The target is a ParE-like toxin domain protein from a type II toxin-antitoxin system of Actinomycetota bacteria. Its binding site combines a short stretch of strand with neighboring helical surfaces, and the binder is a nanobody of 126 residues.

Target sequence: MEYQLKFHPAAAKDLFKLAKNSKALGQIIIDNHLPKIVGDPLNAGRRKKGDLSHIFGYNFNYQRVSYRILYQVENDTVRIIALGVHDVAYKKAKKRREQ

Starting nanobody: EVQLLESGGGLVQAGDSLRLSCAASGRTDSVNIMGWFRQAPGKEREFVAAIHLIVGPTYYADSVKGRFTISRDNAKNTVYLQMNSLKPEDTAIYYCAASLSVSGLRRNLLEGYNYWGQGTQVTVSS

Residues are numbered sequentially along each chain, without an antibody numbering scheme. The target's strand contributes Q4 through F7, while its helices supply nonpolar residues such as A12, L15, A19, I30 and L34, along with the acidic D31. Each mutant is built on the best design so far, the incumbent, and compared with it. All structures and binding effects here are computed estimates that await experimental testing.

The first mutant carries D29Y in the nanobody's CDR1, where the aspartate rests against target K6 and forms a salt bridge with it. The substitution is predicted to diminish binding sharply. No reliable bound structure emerges, plausibly because a neutral ring cannot replace the charge pair.

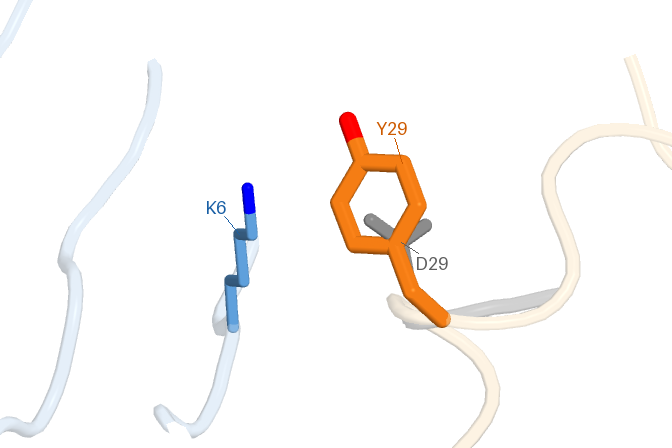
D29Y is shown beside target K6, with the old side chain in gray, the new one in orange and the target in blue. Throughout, dashed lines are the polar contacts of just the one model drawn; only those that persist from model to model count as bonds in the text.

In CDR2, I54M replaces an isoleucine nestled against target F7, A12 and L15. Computed binding goes down, and the nanobody's placement becomes uncertain. Methionine is also nonpolar, but its flexible chain may fill this patch less snugly.

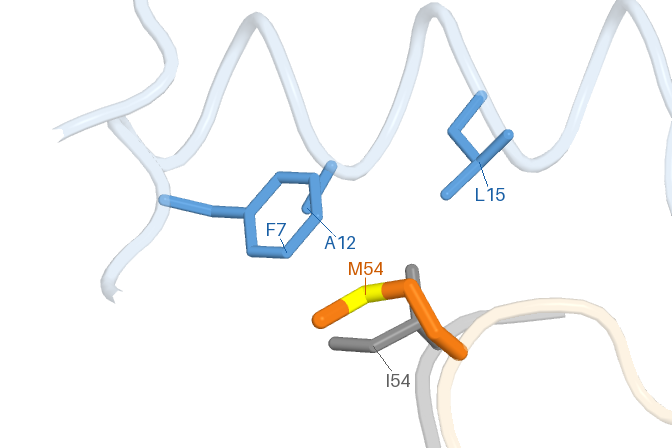
I54M is shown with target F7, A12 and L15.

L105R puts a positive charge in CDR3, in place of a leucine lying against target D31. This mutant is expected to be a weaker binder. The arginine still touches D31 and adds a hydrogen bond to target N32, so the contacts alone do not explain the decline.

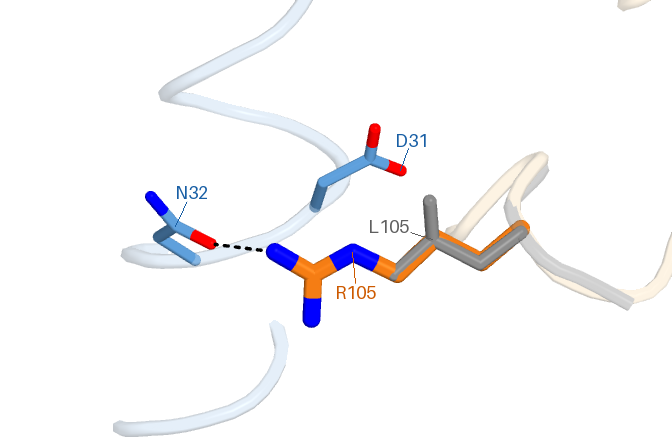
L105R appears next to target D31 and N32.

S103D/G104A alters two CDR3 residues that hydrogen-bond to target D31, the glycine through its backbone. The pair is predicted to be strongly deleterious, leaving no dependable model of the complex. Repulsion between the new aspartate and D31 is a likely cause, although the two substitutions cannot be separated.

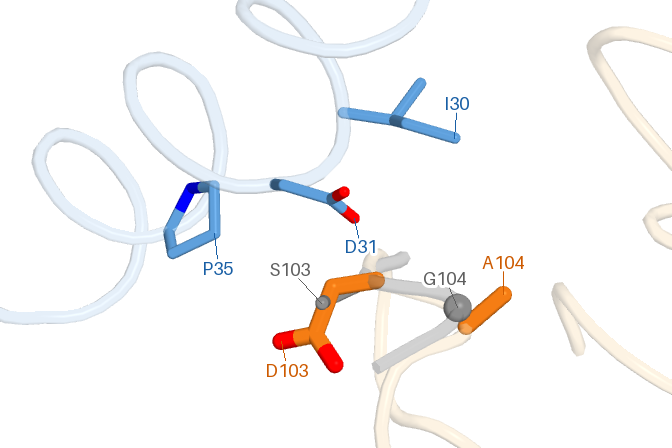
S103D/G104A is shown with target I30, D31 and P35.

With L105F, an aromatic ring replaces the leucine that leans on target D31. Computed binding drops steeply, and the mutant cannot be placed with confidence. The rigid ring may be awkward to accommodate beside this polar part of the helix.

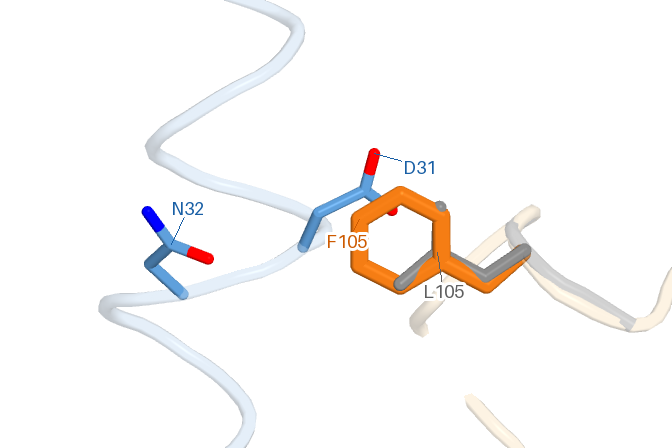
L105F appears alongside target D31 and N32.

N32D/L105I changes the same leucine along with the nanobody's own N32, a CDR1 residue that only grazes target L5 and F7. A much weaker binder is expected, with no well-defined binding mode. Either a charge near nonpolar residues or the altered branching at position 105 could be responsible.

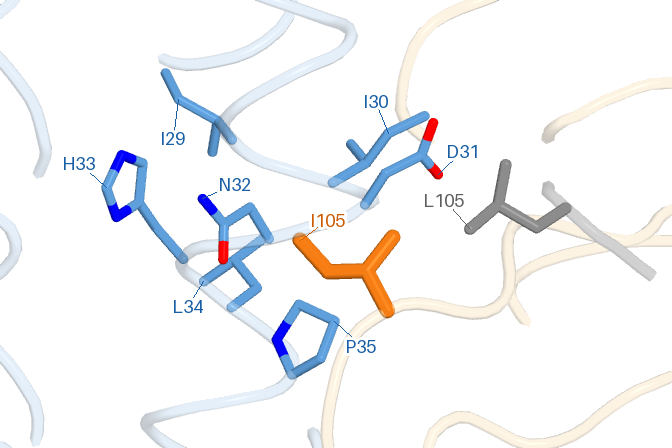
L105I is overlaid on the earlier design's pose, near target I29 through P35.

S103L exchanges the serine that hydrogen-bonds to target D31 for leucine. It is predicted to diminish binding greatly. The complex is too uncertain to read, but leucine has no hydroxyl to offer the carboxylate and probably needs more room than serine.

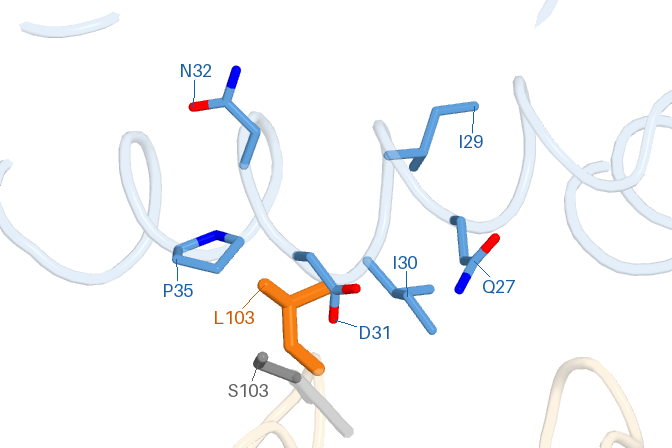
S103L is superimposed on the earlier design's pose, with target residues including Q27, I30 and D31.

V102W/G104R enlarges two CDR3 residues: the valine seated among target L5, I30, L34 and P35, and the glycine whose backbone bonds to D31. Computed binding goes far down, and no trustworthy arrangement is found. Tryptophan may overfill the valine's pocket, though the arginine could also contribute.

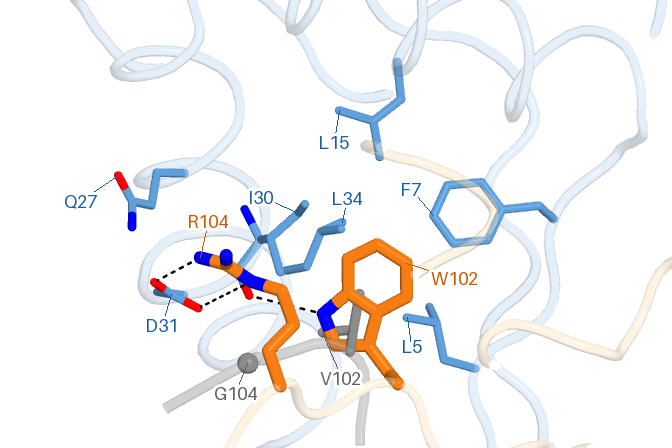
V102W/G104R is shown with target residues including L5, I30, D31 and L34.

R27Q/G104W replaces a CDR1 arginine lying near the like-charged target K6, together with the glycine bonded to target D31. The combination is predicted to boost binding and becomes the incumbent. W104 keeps the backbone hydrogen bond and lies against target I30, Q27 makes no lasting contact, and nanobody V102 now reaches target F7. Added nonpolar contact and relief of charge repulsion are both plausible contributors.

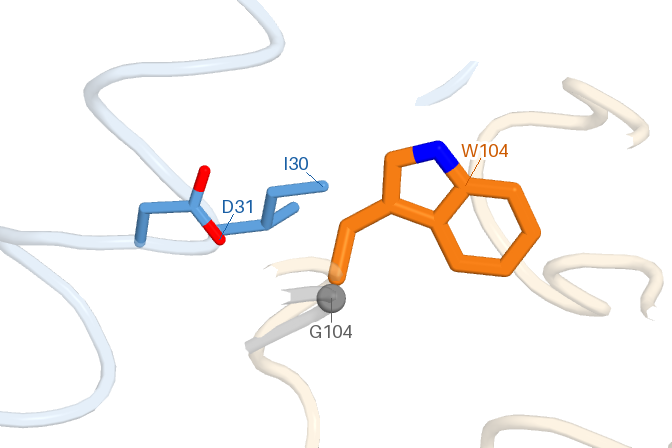
G104W is shown with target I30 and D31.

On this new background, D29Y/H52F changes the salt-bridge partner of target K6 and a CDR2 histidine that touches target I30. The result is predicted to be highly deleterious, with no reliable placement on the target. Loss of the charge pair probably plays a part, but the phenylalanine's share is unknown.

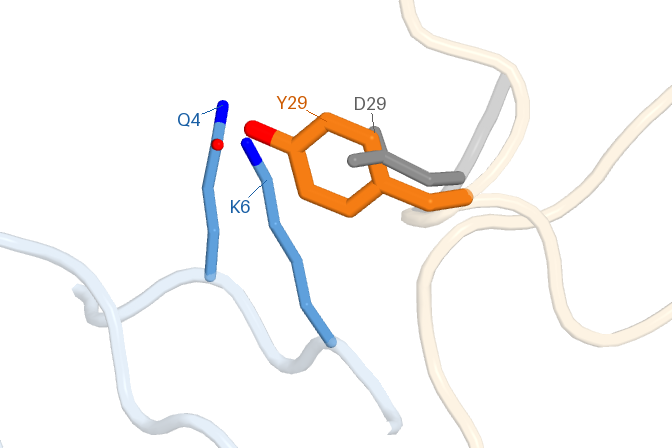
D29Y is overlaid on the earlier design's pose, beside target Q4 and K6.

H52T changes only the histidine against target I30. Computed binding falls markedly, and the bound structure is again uncertain. Threonine may be too short to reproduce the ring's fit against the helix.

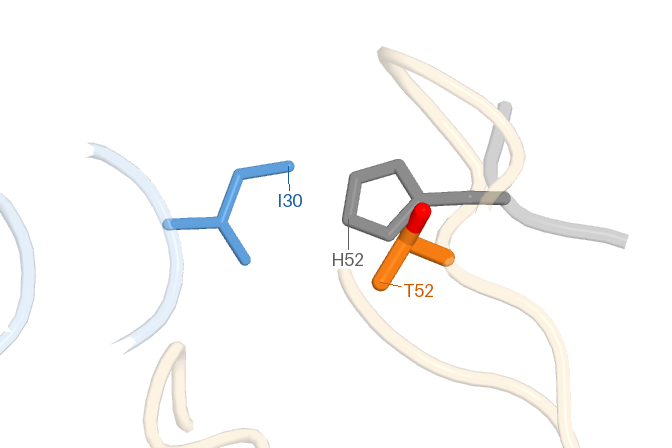
H52T appears next to target I30.

D29Y now returns alone, replacing the incumbent's aspartate paired with target K6. The mutant is expected to be a weaker binder. This time the tyrosine can be modelled resting against K6, without a salt bridge, which suggests that the negative charge matters beyond simple contact.

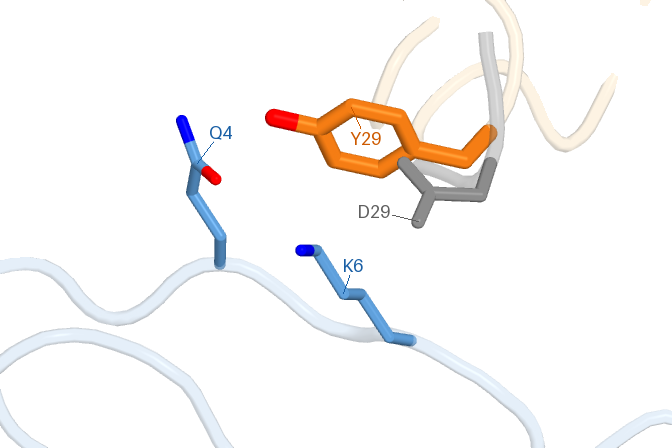
D29Y is shown with target Q4 and K6.

V31T/W104L alters a CDR1 valine with no persistent target contact and the tryptophan that touches target I30 and bonds to D31. Together they are predicted to diminish binding. Leucine preserves both interactions, and T31 stays out of steady contact. The smaller side chain may cover I30 less fully, although an effect of threonine on its own loop cannot be excluded.

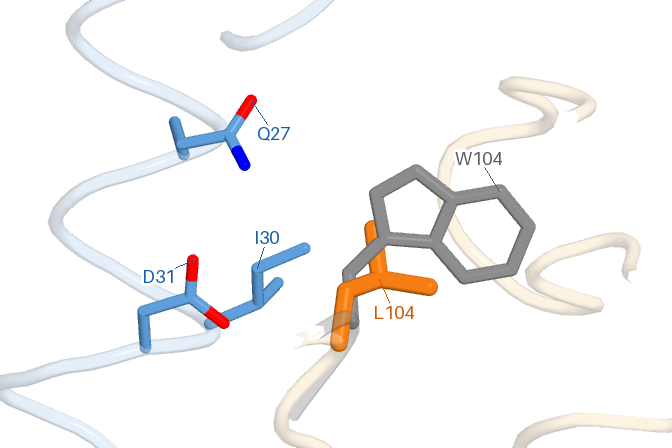
W104L is shown among target Q27, I30 and D31.

S103I places a branched, nonpolar residue where serine hydrogen-bonds to target D31. Computed binding goes down sharply. The nanobody shifts, with I103 meeting target L5, I30 and L34 and nanobody V55 reaching target G26. Meanwhile, nanobody D29 loses its contact and salt bridge with K6, and V102 leaves target P35. The new hydrophobic contacts apparently come at the cost of more valuable interactions.

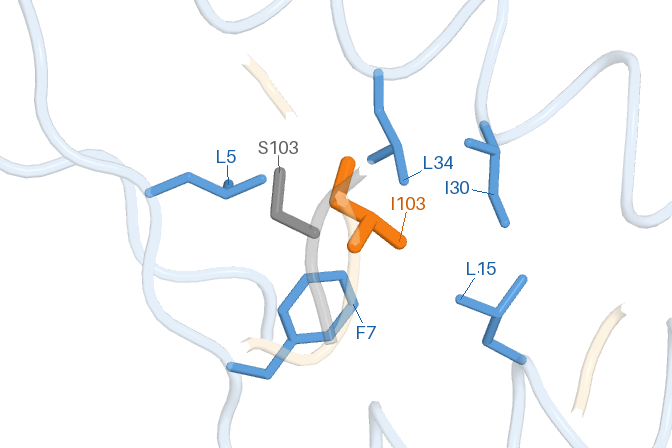
S103I is shown near target L5, I30 and L34, with the old binder laid onto the new pose.

W104G restores the original glycine in place of the tryptophan that contacts target I30 and D31, leaving nanobody Q27 as it is. The reversion is predicted to be deleterious. The backbone bond to D31 survives while the contact with I30 disappears. Because only one residue changes, this comparison indicates that the tryptophan side chain makes a contribution of its own.

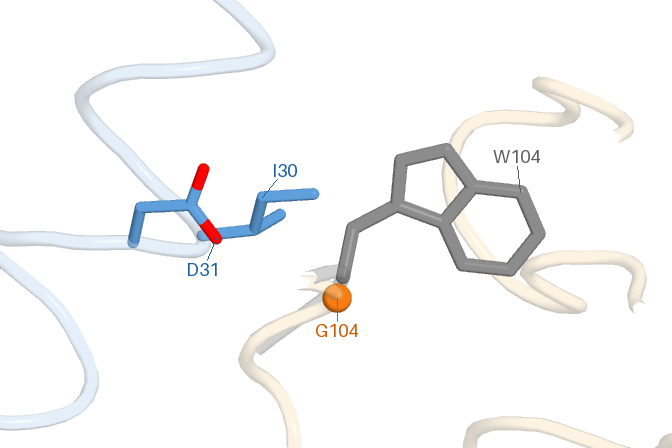
W104G appears beside target I30 and D31.

N32Y replaces the CDR1 asparagine that brushes target L5 and F7. Computed binding goes up, and the substitution joins R27Q/G104W in the incumbent. The tyrosine lies against both residues and hydrogen-bonds to the backbone of L5, while nanobody S30 gains a bond to that backbone too. Nanobody I54 and V102 lose touch with F7, but closer engagement of the strand seems to outweigh this.

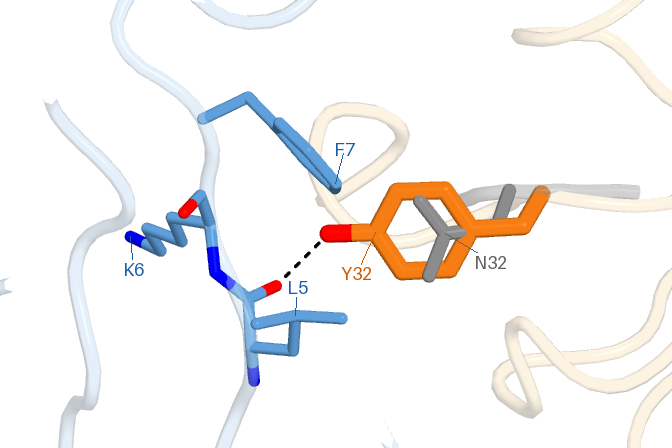
N32Y is shown along target L5, K6 and F7.

Y32F/H52R removes the hydroxyl from that tyrosine, which engages target L5 and F7, and puts arginine in place of the histidine on target I30. This mutant is expected to be a far weaker binder, and its position cannot be modelled reliably. A lost hydrogen bond, a long charged side chain beside a nonpolar surface, or both could account for it.

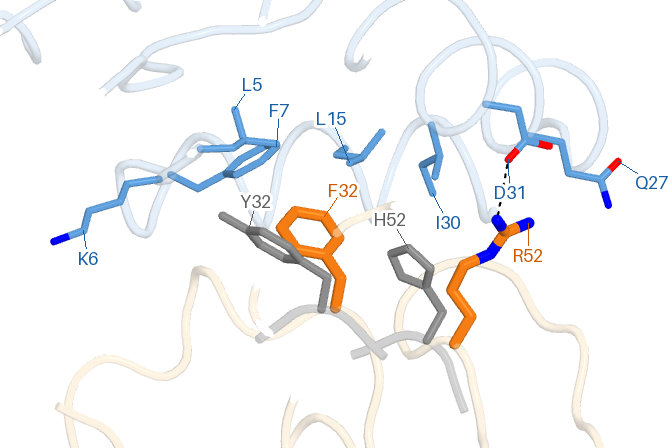
Y32F/H52R is shown with target residues including L5, F7 and I30.

I54Y introduces a ring at the CDR2 isoleucine, which in the incumbent rests on target L15. The substitution is predicted to be roughly neutral and is not carried forward. Tyrosine touches target F7, A12 and L15, so the patch appears to accept a ring without rewarding the broader contact.

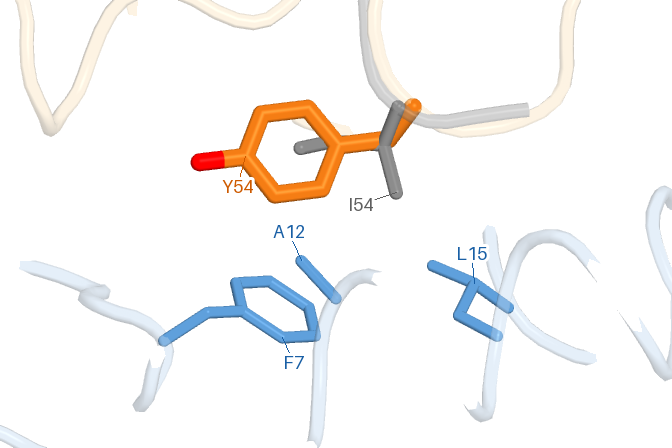
I54Y appears with target F7, A12 and L15.

P57M replaces a CDR2 proline that has no steady contact with the target. It is predicted to be beneficial and is retained. Methionine extends along target K23, G26 and Q27, and nanobody I54 regains contact with target F7. The longer side chain probably widens the interface by reaching helical surface that proline leaves uncovered.

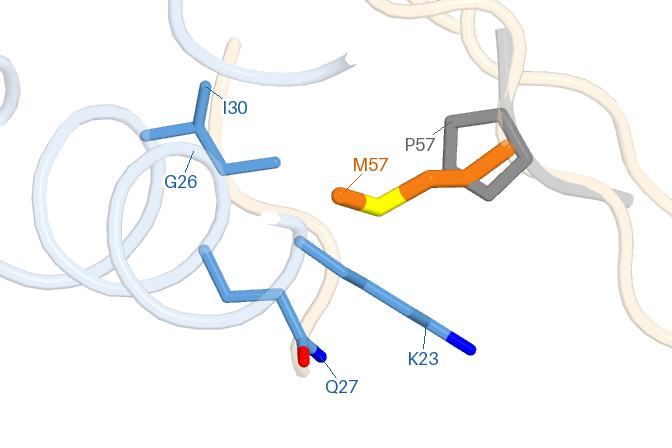
P57M is shown with target K23, G26, Q27 and I30.

The best design overall is R27Q/N32Y/P57M/G104W. Its interface is modelled with confidence, and it is expected to be a much stronger binder than the starting nanobody.

Final sequence: EVQLLESGGGLVQAGDSLRLSCAASGQTDSVYIMGWFRQAPGKEREFVAAIHLIVGMTYYADSVKGRFTISRDNAKNTVYLQMNSLKPEDTAIYYCAASLSVSWLRRNLLEGYNYWGQGTQVTVSS

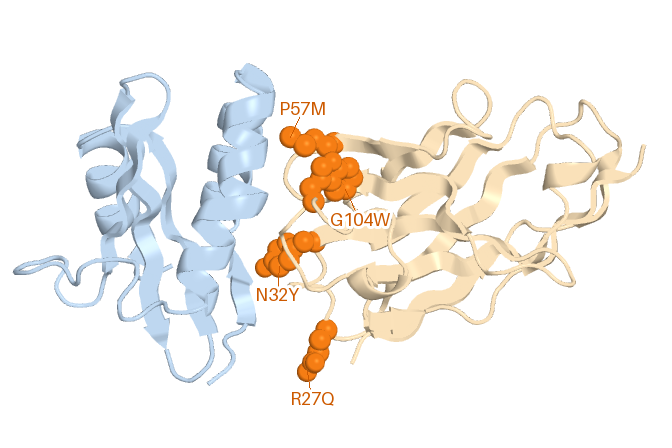
The final complex has the target in pale blue and the nanobody in pale orange, with side chains that differ from the start as orange spheres.

For this target, the predictions favor a nonpolar center flanked by specific polar interactions. At the strand, they favor the nanobody's acidic D29 opposite target K6, and Y32 against target L5 and F7, with both Y32 and S30 bonding to the L5 backbone. At target D31, they favor a small hydrogen-bonding residue at nanobody position 103, a backbone bond from position 104 and leucine at 105. Between these anchors, the nanobody's H52, V55, V102 and large aromatic W104 gather around target I30. Isoleucine or tyrosine at 54 covers the patch around target L15, and methionine at 57 extends the contact along the helix.

The predictions argue against trading the charge at nanobody position 29 for tyrosine, placing bulky nonpolar residues at 103, or using threonine at 52, methionine at 54, or arginine or phenylalanine at 105. Aspartate at 32 or 103 and tryptophan at 102 also look unfavorable, though each appears only in a double mutant. Removing the positive charge at position 27, near target K6, is chemically reasonable, but its separate value remains unestablished.